Computed lessons from a minibinder against a GIY-YIG nuclease family protein

The target is a GIY-YIG nuclease family protein from an unclassified Mesorhizobium, and the binder is a 77-residue minibinder.

Target sequence: MTGFIYAIESGGRIKLGYSKKPNVRLNKIASDTPFPCVLLGYWPGTVADELDVHAKFHECRTRGEWFMVTEPLLAFIAANVIPVPASTKLSESSNIFKRWRAVSGFKQKAAAKACGVDRLTWWRWENDASKVAVELLSTVEAVTGIPRRVLRPDIFTPSSMQDQTP

Starting binder sequence: SMINIYIRRGFRMIRRLLRRASPKTARKVRRERRKLRRIRRRARRARTPEERSEVLRQAIIGLYNLLVIKRAIDAEQ

The two are predicted to dock like this:
Amino acid sequence: MTGFIYAIESGGRIKLGYSKKPNVRLNKIASDTPFPCVLLGYWPGTVADELDVHAKFHECRTRGEWFMVTEPLLAFIAANVIPVPASTKLSESSNIFKRWRAVSGFKQKAAAKACGVDRLTWWRWENDASKVAVELLSTVEAVTGIPRRVLRPDIFTPSSMQDQTP
Amino acid sequence: SMINIYIRRGFRMIRRLLRRASPKTARKVRRERRKLRRIRRRARRARTPEERSEVLRQAIIGLYNLLVIKRAIDAEQ
């Protein structure tokens, strides 16, 4: 069965998975996680190949298909990916504000005005340079429809494990 | 710390790659060196767990980009 093995970085961990459509899969993963996601890349493979990769890096496995980042794992991914990836963060797929603007059609200035902030503040949200201030959560939630637990997972996530750095 | 480990590995990789790189790929390596210097400055300033997690993420991506450049350099051999 023709498909792709993909590698995604999120929250200081790497997901190794299989998909016939890795870009579509990235969008689903990004919508299901409160953290930004970066597609490291993908390469051709089968479900059997995915199992082999999971077995190869079993010592790094943390939960499900997520793995601790190690240099051997990064080197393996870098050696296999196609195309040779640009170093860009996939802001479109990992940043919720860029995704919202793409769907809604708002330009940055208009989105900022709707939230009562200047364009530079909105740009900082889109580029992971700042977080939405607690005082603005109700406004941003009302304007964008993005739930506050997604806007500020550091505040509204029930687990204290976010306070511990691996 | 893991941040410092990745930063040190990144600079070590940069030195090795610059000895082997063509002029074209050397420019790519120097660009990654500038990024890594910024990450190191952020690491020195990072205080909260959130700040440290973001710096760690940046260091990881930086090392990954260097490994991709290394693959391109190895292919030129």

Structures and binding effects here are all computed estimates from models, and no experiment has yet tested them.

The first mutant is I60A/L67E, two swaps on the binder's helix 3. In simulations of the complex with the target, it is predicted to bind less favorably than the starting design, so neither swap is kept. Both remove a greasy side chain: alanine is a much smaller one, and glutamate brings a negative charge. Neither the parent nor the mutant settles into a trustworthy pose, though, so there are no contacts to explain the drop, and the two swaps can't be told apart.

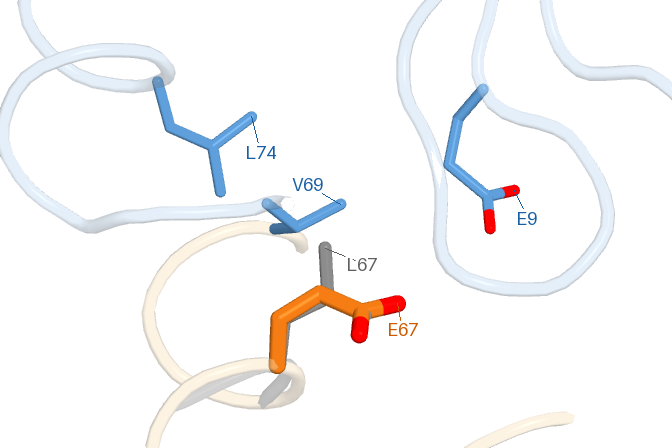
Close-up of L67E, with the old side chain gray, the new one orange and the target's E9, V69 and L74 blue; the old binder is laid onto the new pose. These views use one predicted model apiece and draw its polar contacts as dashes; a bond that most other predictions lack is treated as absent in the text.

Y6W is a single swap on the binder's helix 1, one aromatic for a larger one. Its predicted affinity for the target is higher than that of the running best, and W6 is carried forward. The parent gives no reliable placement for Y6, whereas W6 sits against V69, T70 and L74 of the target. The likely reason is size: tryptophan offers more nonpolar surface to V69 and L74. With this swap the model has an interface that can be read residue by residue.

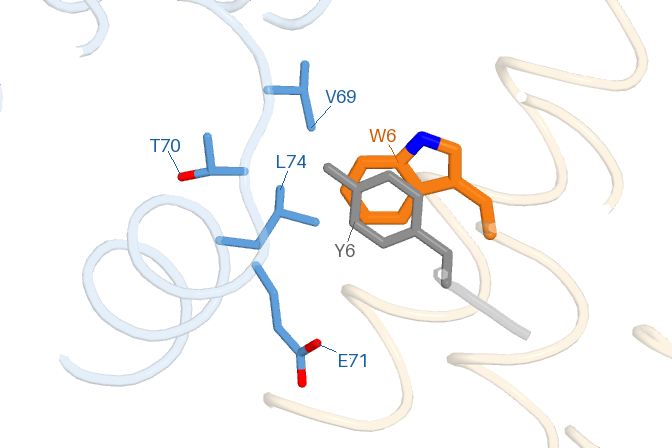
Close-up of Y6W with the target's V69, T70, E71 and L74.

Mutant L67T returns to helix 3 and puts a small, partly polar side chain where a leucine was. By prediction it classifies as strongly affinity-reducing, and L67 stays. In the running best, L67 rests against the target's L74 and A75. With threonine the model no longer finds a dependable pose, so no replacement contacts can be read. Losing nonpolar bulk beside L74 probably contributes.

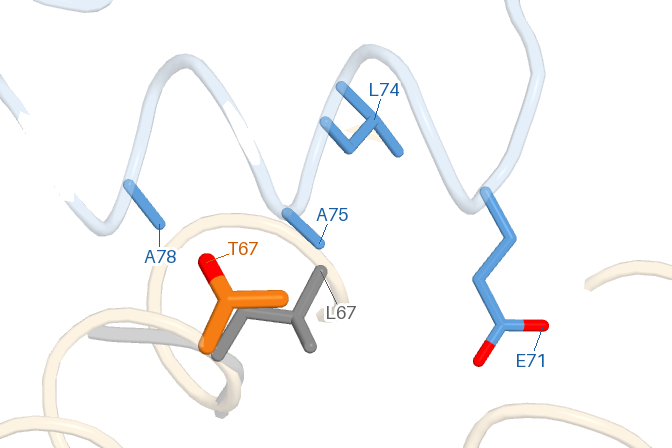
Close-up of L67T with the target's E71, L74, A75 and A78, the variant laid onto the earlier design's pose.

Next is Y64W, also on helix 3, again trading a tyrosine for a tryptophan. In simulations of the complex, this variant is predicted to bind far less favorably than the running best, and Y64 is retained. Y64 does two jobs: its side chain hydrogen-bonds to the backbone of the target's L40, and its ring lies against L40, L74, I77 and A78. With W64 the confident pose is gone. Tryptophan is bulkier and has no hydroxyl, so it probably can't do both jobs in this spot.

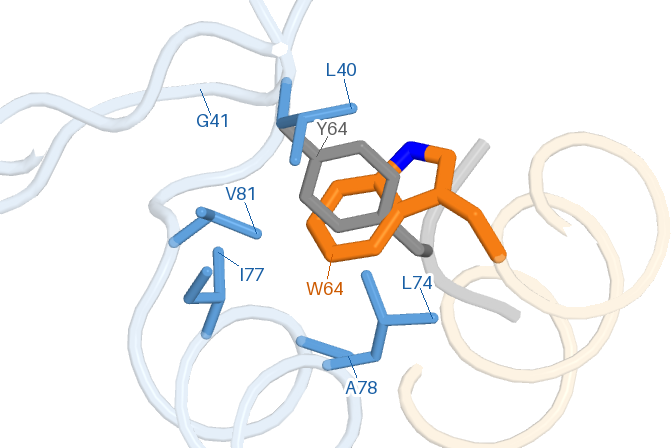
Close-up of Y64W with the target's L40, G41, L74, I77, A78 and V81.

V68L lengthens a nonpolar side chain near the end of the contact stretch on helix 3. Predicted target affinity versus the running best is higher, and L68 joins W6 in the design. Both V68 and L68 touch the target's A78, so the contact list hardly changes, although the binder as a whole shifts. Leucine's extra bulk may fill the space beside A78 better, but the contacts alone don't prove it.

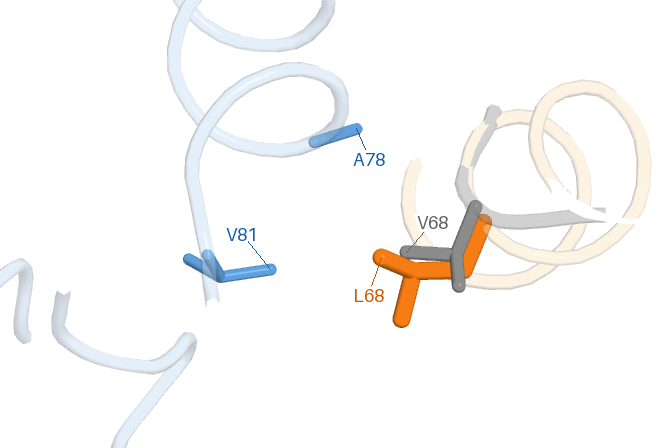
Close-up of V68L with the target's A78 and V81.

The mutant I61L/L68F makes two nonpolar-for-nonpolar swaps on helix 3. Its computed classification is affinity-reducing, by a large margin, and both swaps are dropped. I61 touches the target's E9 and V38, while L61 keeps only V38. F68 leaves A78 and lies against V81 and P83 instead. Elsewhere, the binder's R71 loses a hydrogen bond to the backbone of the target's A79. The larger ring at 68 may push its neighborhood out of place, but with two swaps together the blame can't be assigned.

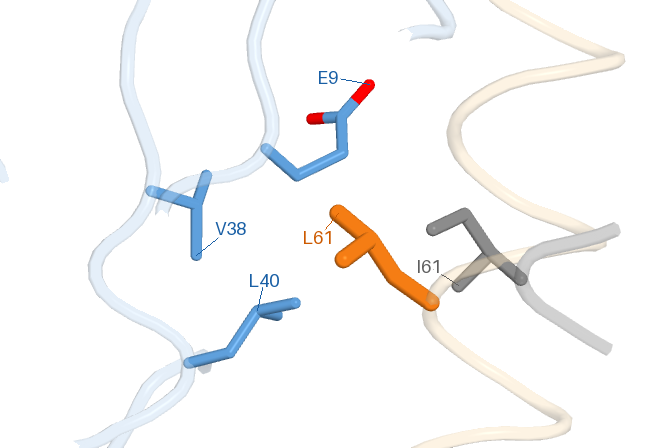
Close-up of I61L with the target's E9, V38 and L40.

W6H goes back to helix 1 and replaces the tryptophan with a smaller, more polar ring. In simulations with the target, the variant is expected to bind less favorably than the running best, so W6 remains. By now W6 covers V69, T70, E71 and L74 of the target; H6 makes only a faint contact with V69. The pose moves, and the binder's I60 gains G12 while L63 trades E71 for L74. Those gains evidently don't make up for the lost tryptophan surface.

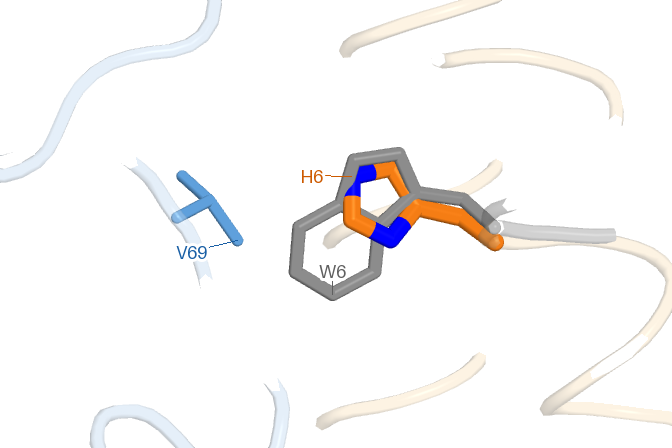
Close-up of W6H with the target's V69, the old binder laid onto the new pose.

T25L places a greasy side chain on helix 2. Predicted affinity for the target is similar to that of the running best, and the swap isn't carried forward. Neither T25 nor L25 holds any lasting contact with the target, which fits the flat result: a change away from the interface has little to act on.

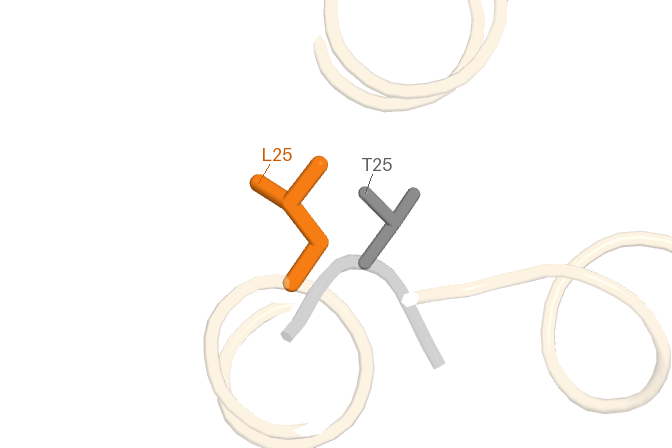
Close-up of T25L, where no target residue is close enough to be drawn.

In L63F/R71N, both swaps fall on helix 3: one enlarges a nonpolar side chain, the other replaces a long charged one with a short neutral one. The mutant classifies, in the model, as affinity-reducing, and neither swap is kept. F63 still touches the target's E71, as L63 did. R71 loses more: it hydrogen-bonds to the backbone of A78, A79 and V81 and lies along A79, while N71 keeps only the bond to A78. Asparagine's shorter reach is a plausible cause, though the pose also shifts and L63F may play a part.

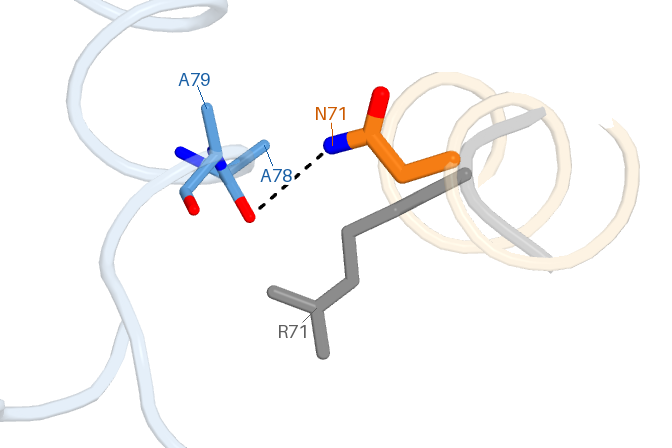
Close-up of R71N with the target's A78 and A79, the old binder laid onto the new pose.

R57Y/I60D/Y64H changes three helix 3 positions at once. In simulations of the complex, it is predicted to bind far less favorably than the running best, and all three swaps are discarded. The parent residues all touch the target: R57 meets E9, I60 sits on V69 and L74, and Y64 makes its bond to L40's backbone and its broad nonpolar contact. The mutant has no trustworthy pose. A charged aspartate facing V69 and L74 is an obvious suspect, but the three effects can't be separated.

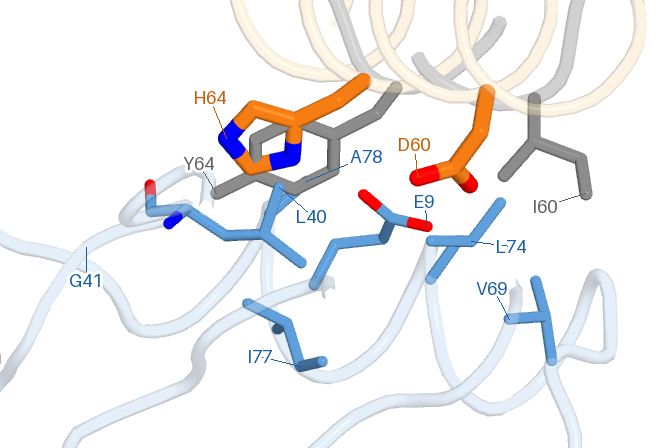
Close-up of Y64H and I60D with the target's E9, L40, G41, V69, L74, I77 and A78, the variant laid onto the earlier design's pose.

R9V/L67P pairs a swap on helix 1 with one on helix 3. Predicted affinity versus the running best is much lower, and both positions revert. R9 forms a salt bridge with the target's E71, which valine, having no charge, can't do. L67 rests on L74 and A75, and proline tends to disrupt a helix. Either change could account for the loss of a confident pose, and nothing here isolates one.

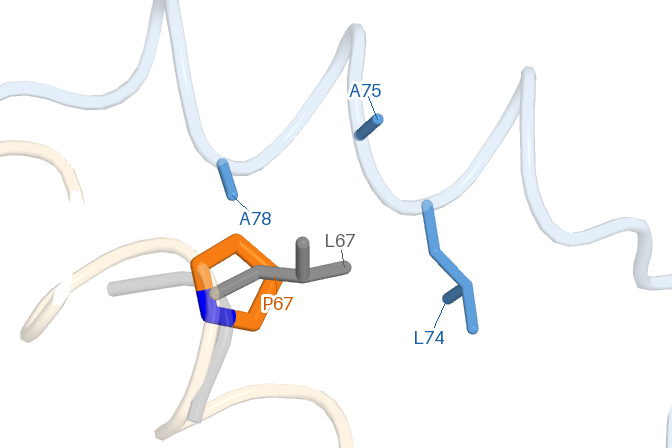
Close-up of L67P with the target's L74, A75 and A78, the variant laid onto the earlier design's pose.

R57S/L67A shortens two side chains on helix 3. This mutant's predicted classification is affinity-enhancing, and both swaps are carried forward. R57 only lay against the target's E9; S57 hydrogen-bonds to E9 and to the backbone of G12. A67 gives up L74 and A75 for a slight touch on A78. The pose shifts, R9 now also lies against E71, and L56 and I60 reach G12, while L63 leaves E71. The small polar serine seems to suit this spot, but the benefit belongs to the pair.

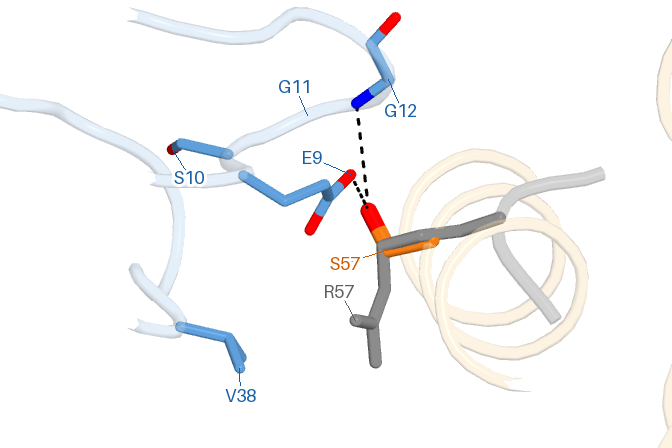
Close-up of R57S with the target's E9, S10, G11, G12 and V38.

W6M/A67R swaps helix 1's tryptophan for a flexible nonpolar chain and helix 3's new alanine for a long charged one. In simulations with the target, the variant is expected to bind far less favorably than the running best, and W6 and A67 stay. W6 covers V69, T70, E71 and L74, whereas A67 makes little contact. The mutant has no reliable pose. Losing the broad aromatic surface is a likely factor, but an arginine at 67 could also be harmful.

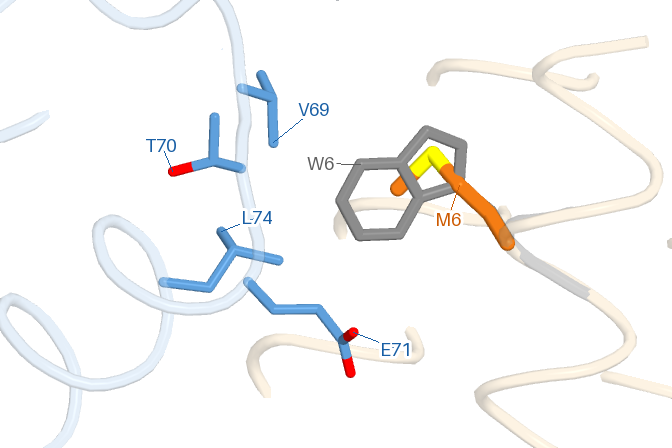
Close-up of W6M with the target's V69, T70, E71 and L74, the variant laid onto the earlier design's pose.

R9E/Y64F reverses a charge on helix 1 and removes a single hydroxyl on helix 3. Predicted target affinity is much lower than for the running best, and neither swap is kept. E9 of the binder puts a negative charge near the target's E71, where R9 had a salt bridge. F64 still lies against L40, L74, I77 and A78 but loses the hydrogen bond to L40's backbone. L63 also loses L74, and R71 its bond to A79's backbone. Charge repulsion probably weighs heavily, though the share of each swap is unknown.

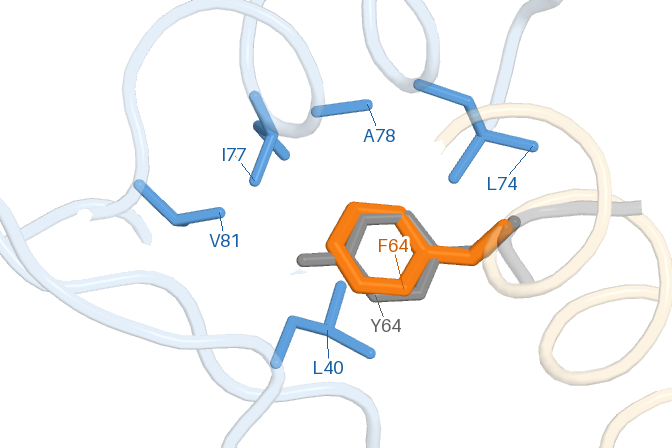
Close-up of Y64F with the target's L40, L74, I77, A78 and V81, the old binder laid onto the new pose.

R71F trades the arginine near the end of helix 3's contacts for an aromatic ring. The model classifies this mutant as strongly affinity-reducing, and R71 is retained. F71 lies against A78 and A79, but all three of arginine's hydrogen bonds, to the backbone of A78, A79 and V81, are gone. The binder shifts too, and S57 loses its bond to G12's backbone. Phenylalanine can't hydrogen-bond through its side chain, so nonpolar contact alone seems a poor substitute here.

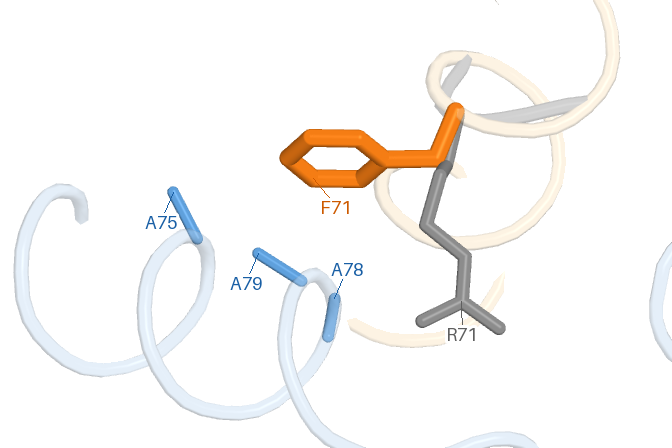
Close-up of R71F with the target's A75, A78 and A79, the old binder laid onto the new pose.

I5Y/R42K/E54A spreads three swaps over helices 1, 2 and 3. In simulations of the complex with the target, it is predicted to bind more favorably than the running best, and all three are carried forward. I5 had no lasting contact; Y5 hydrogen-bonds to the target's E71, and L63 touches E71 again. Positions 42 and 54 have no steady target contact before or after. The new bond from Y5 is the most visible gain, but the three swaps were never tested apart.

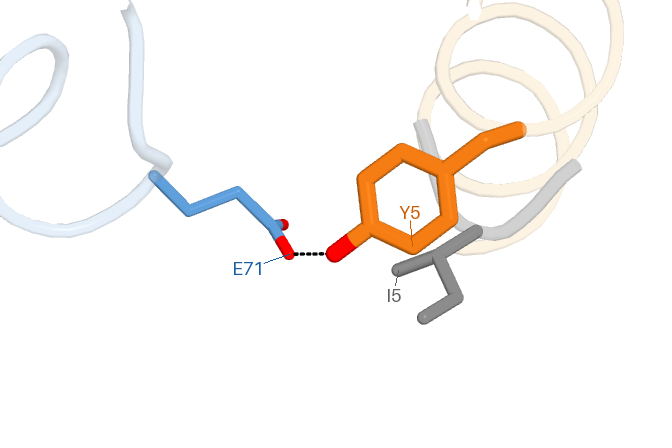
Close-up of I5Y with the target's E71.

This last mutant is the overall best, and it is predicted to bind far better than the starting design. It carries I5Y, Y6W, R42K, E54A, R57S, L67A and V68L, and its modeled interface is confident.

Final binder sequence: SMINYWIRRGFRMIRRLLRRASPKTARKVRRERRKLRRIRRKARRARTPEERSAVLSQAIIGLYNLALIKRAIDAEQ

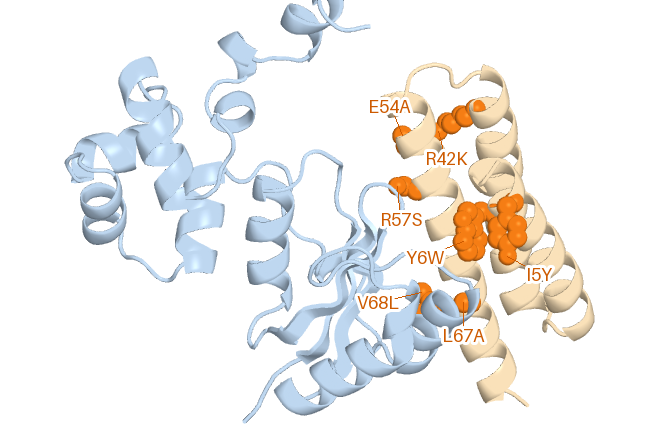
The whole final complex, with the target pale blue, the binder pale orange and the side chains that differ from the start shown as orange spheres.

Taken together, the predictions favor a binder that covers the target's V69 to L74 stretch with a broad aromatic and surrounds E71 with partners for its negative charge. Position 6 wants tryptophan: it improves on tyrosine, histidine is worse, and methionine fares badly in a pair. Position 9 wants a positive charge against E71; valine and glutamate both appear in mutants that are predicted to be much weaker, each beside a second swap. Y5 may add a hydrogen bond to E71.

On helix 3, Y64 is best left alone. Tryptophan loses heavily there by itself, and histidine and phenylalanine do so in company, which suggests that both the ring and the hydroxyl matter. R71 should keep its long side chain, able to hydrogen-bond to the backbone from A78 to V81; phenylalanine loses alone, and asparagine does worse alongside L63F. I60 faces G12, V69 and L74 and looks suited to a nonpolar side chain, since its alanine and aspartate versions both lose, though always in combination. Leucine fits position 68 better than valine, while phenylalanine there comes with a large loss shared with I61L.

Two positions call for more caution. Serine at 57 pairs well with the target's E9 in the model, but it was tested only together with L67A. At 67, threonine loses alone and glutamate, proline and arginine lose in pairs, yet alanine sits in the best design with hardly any contact, so simple loss of packing can't be the whole story. Above all, the predictions advise against putting negative charge near E71, shrinking the tryptophan, or giving up the hydrogen bonds that Y64 and R71 make to the target's backbone.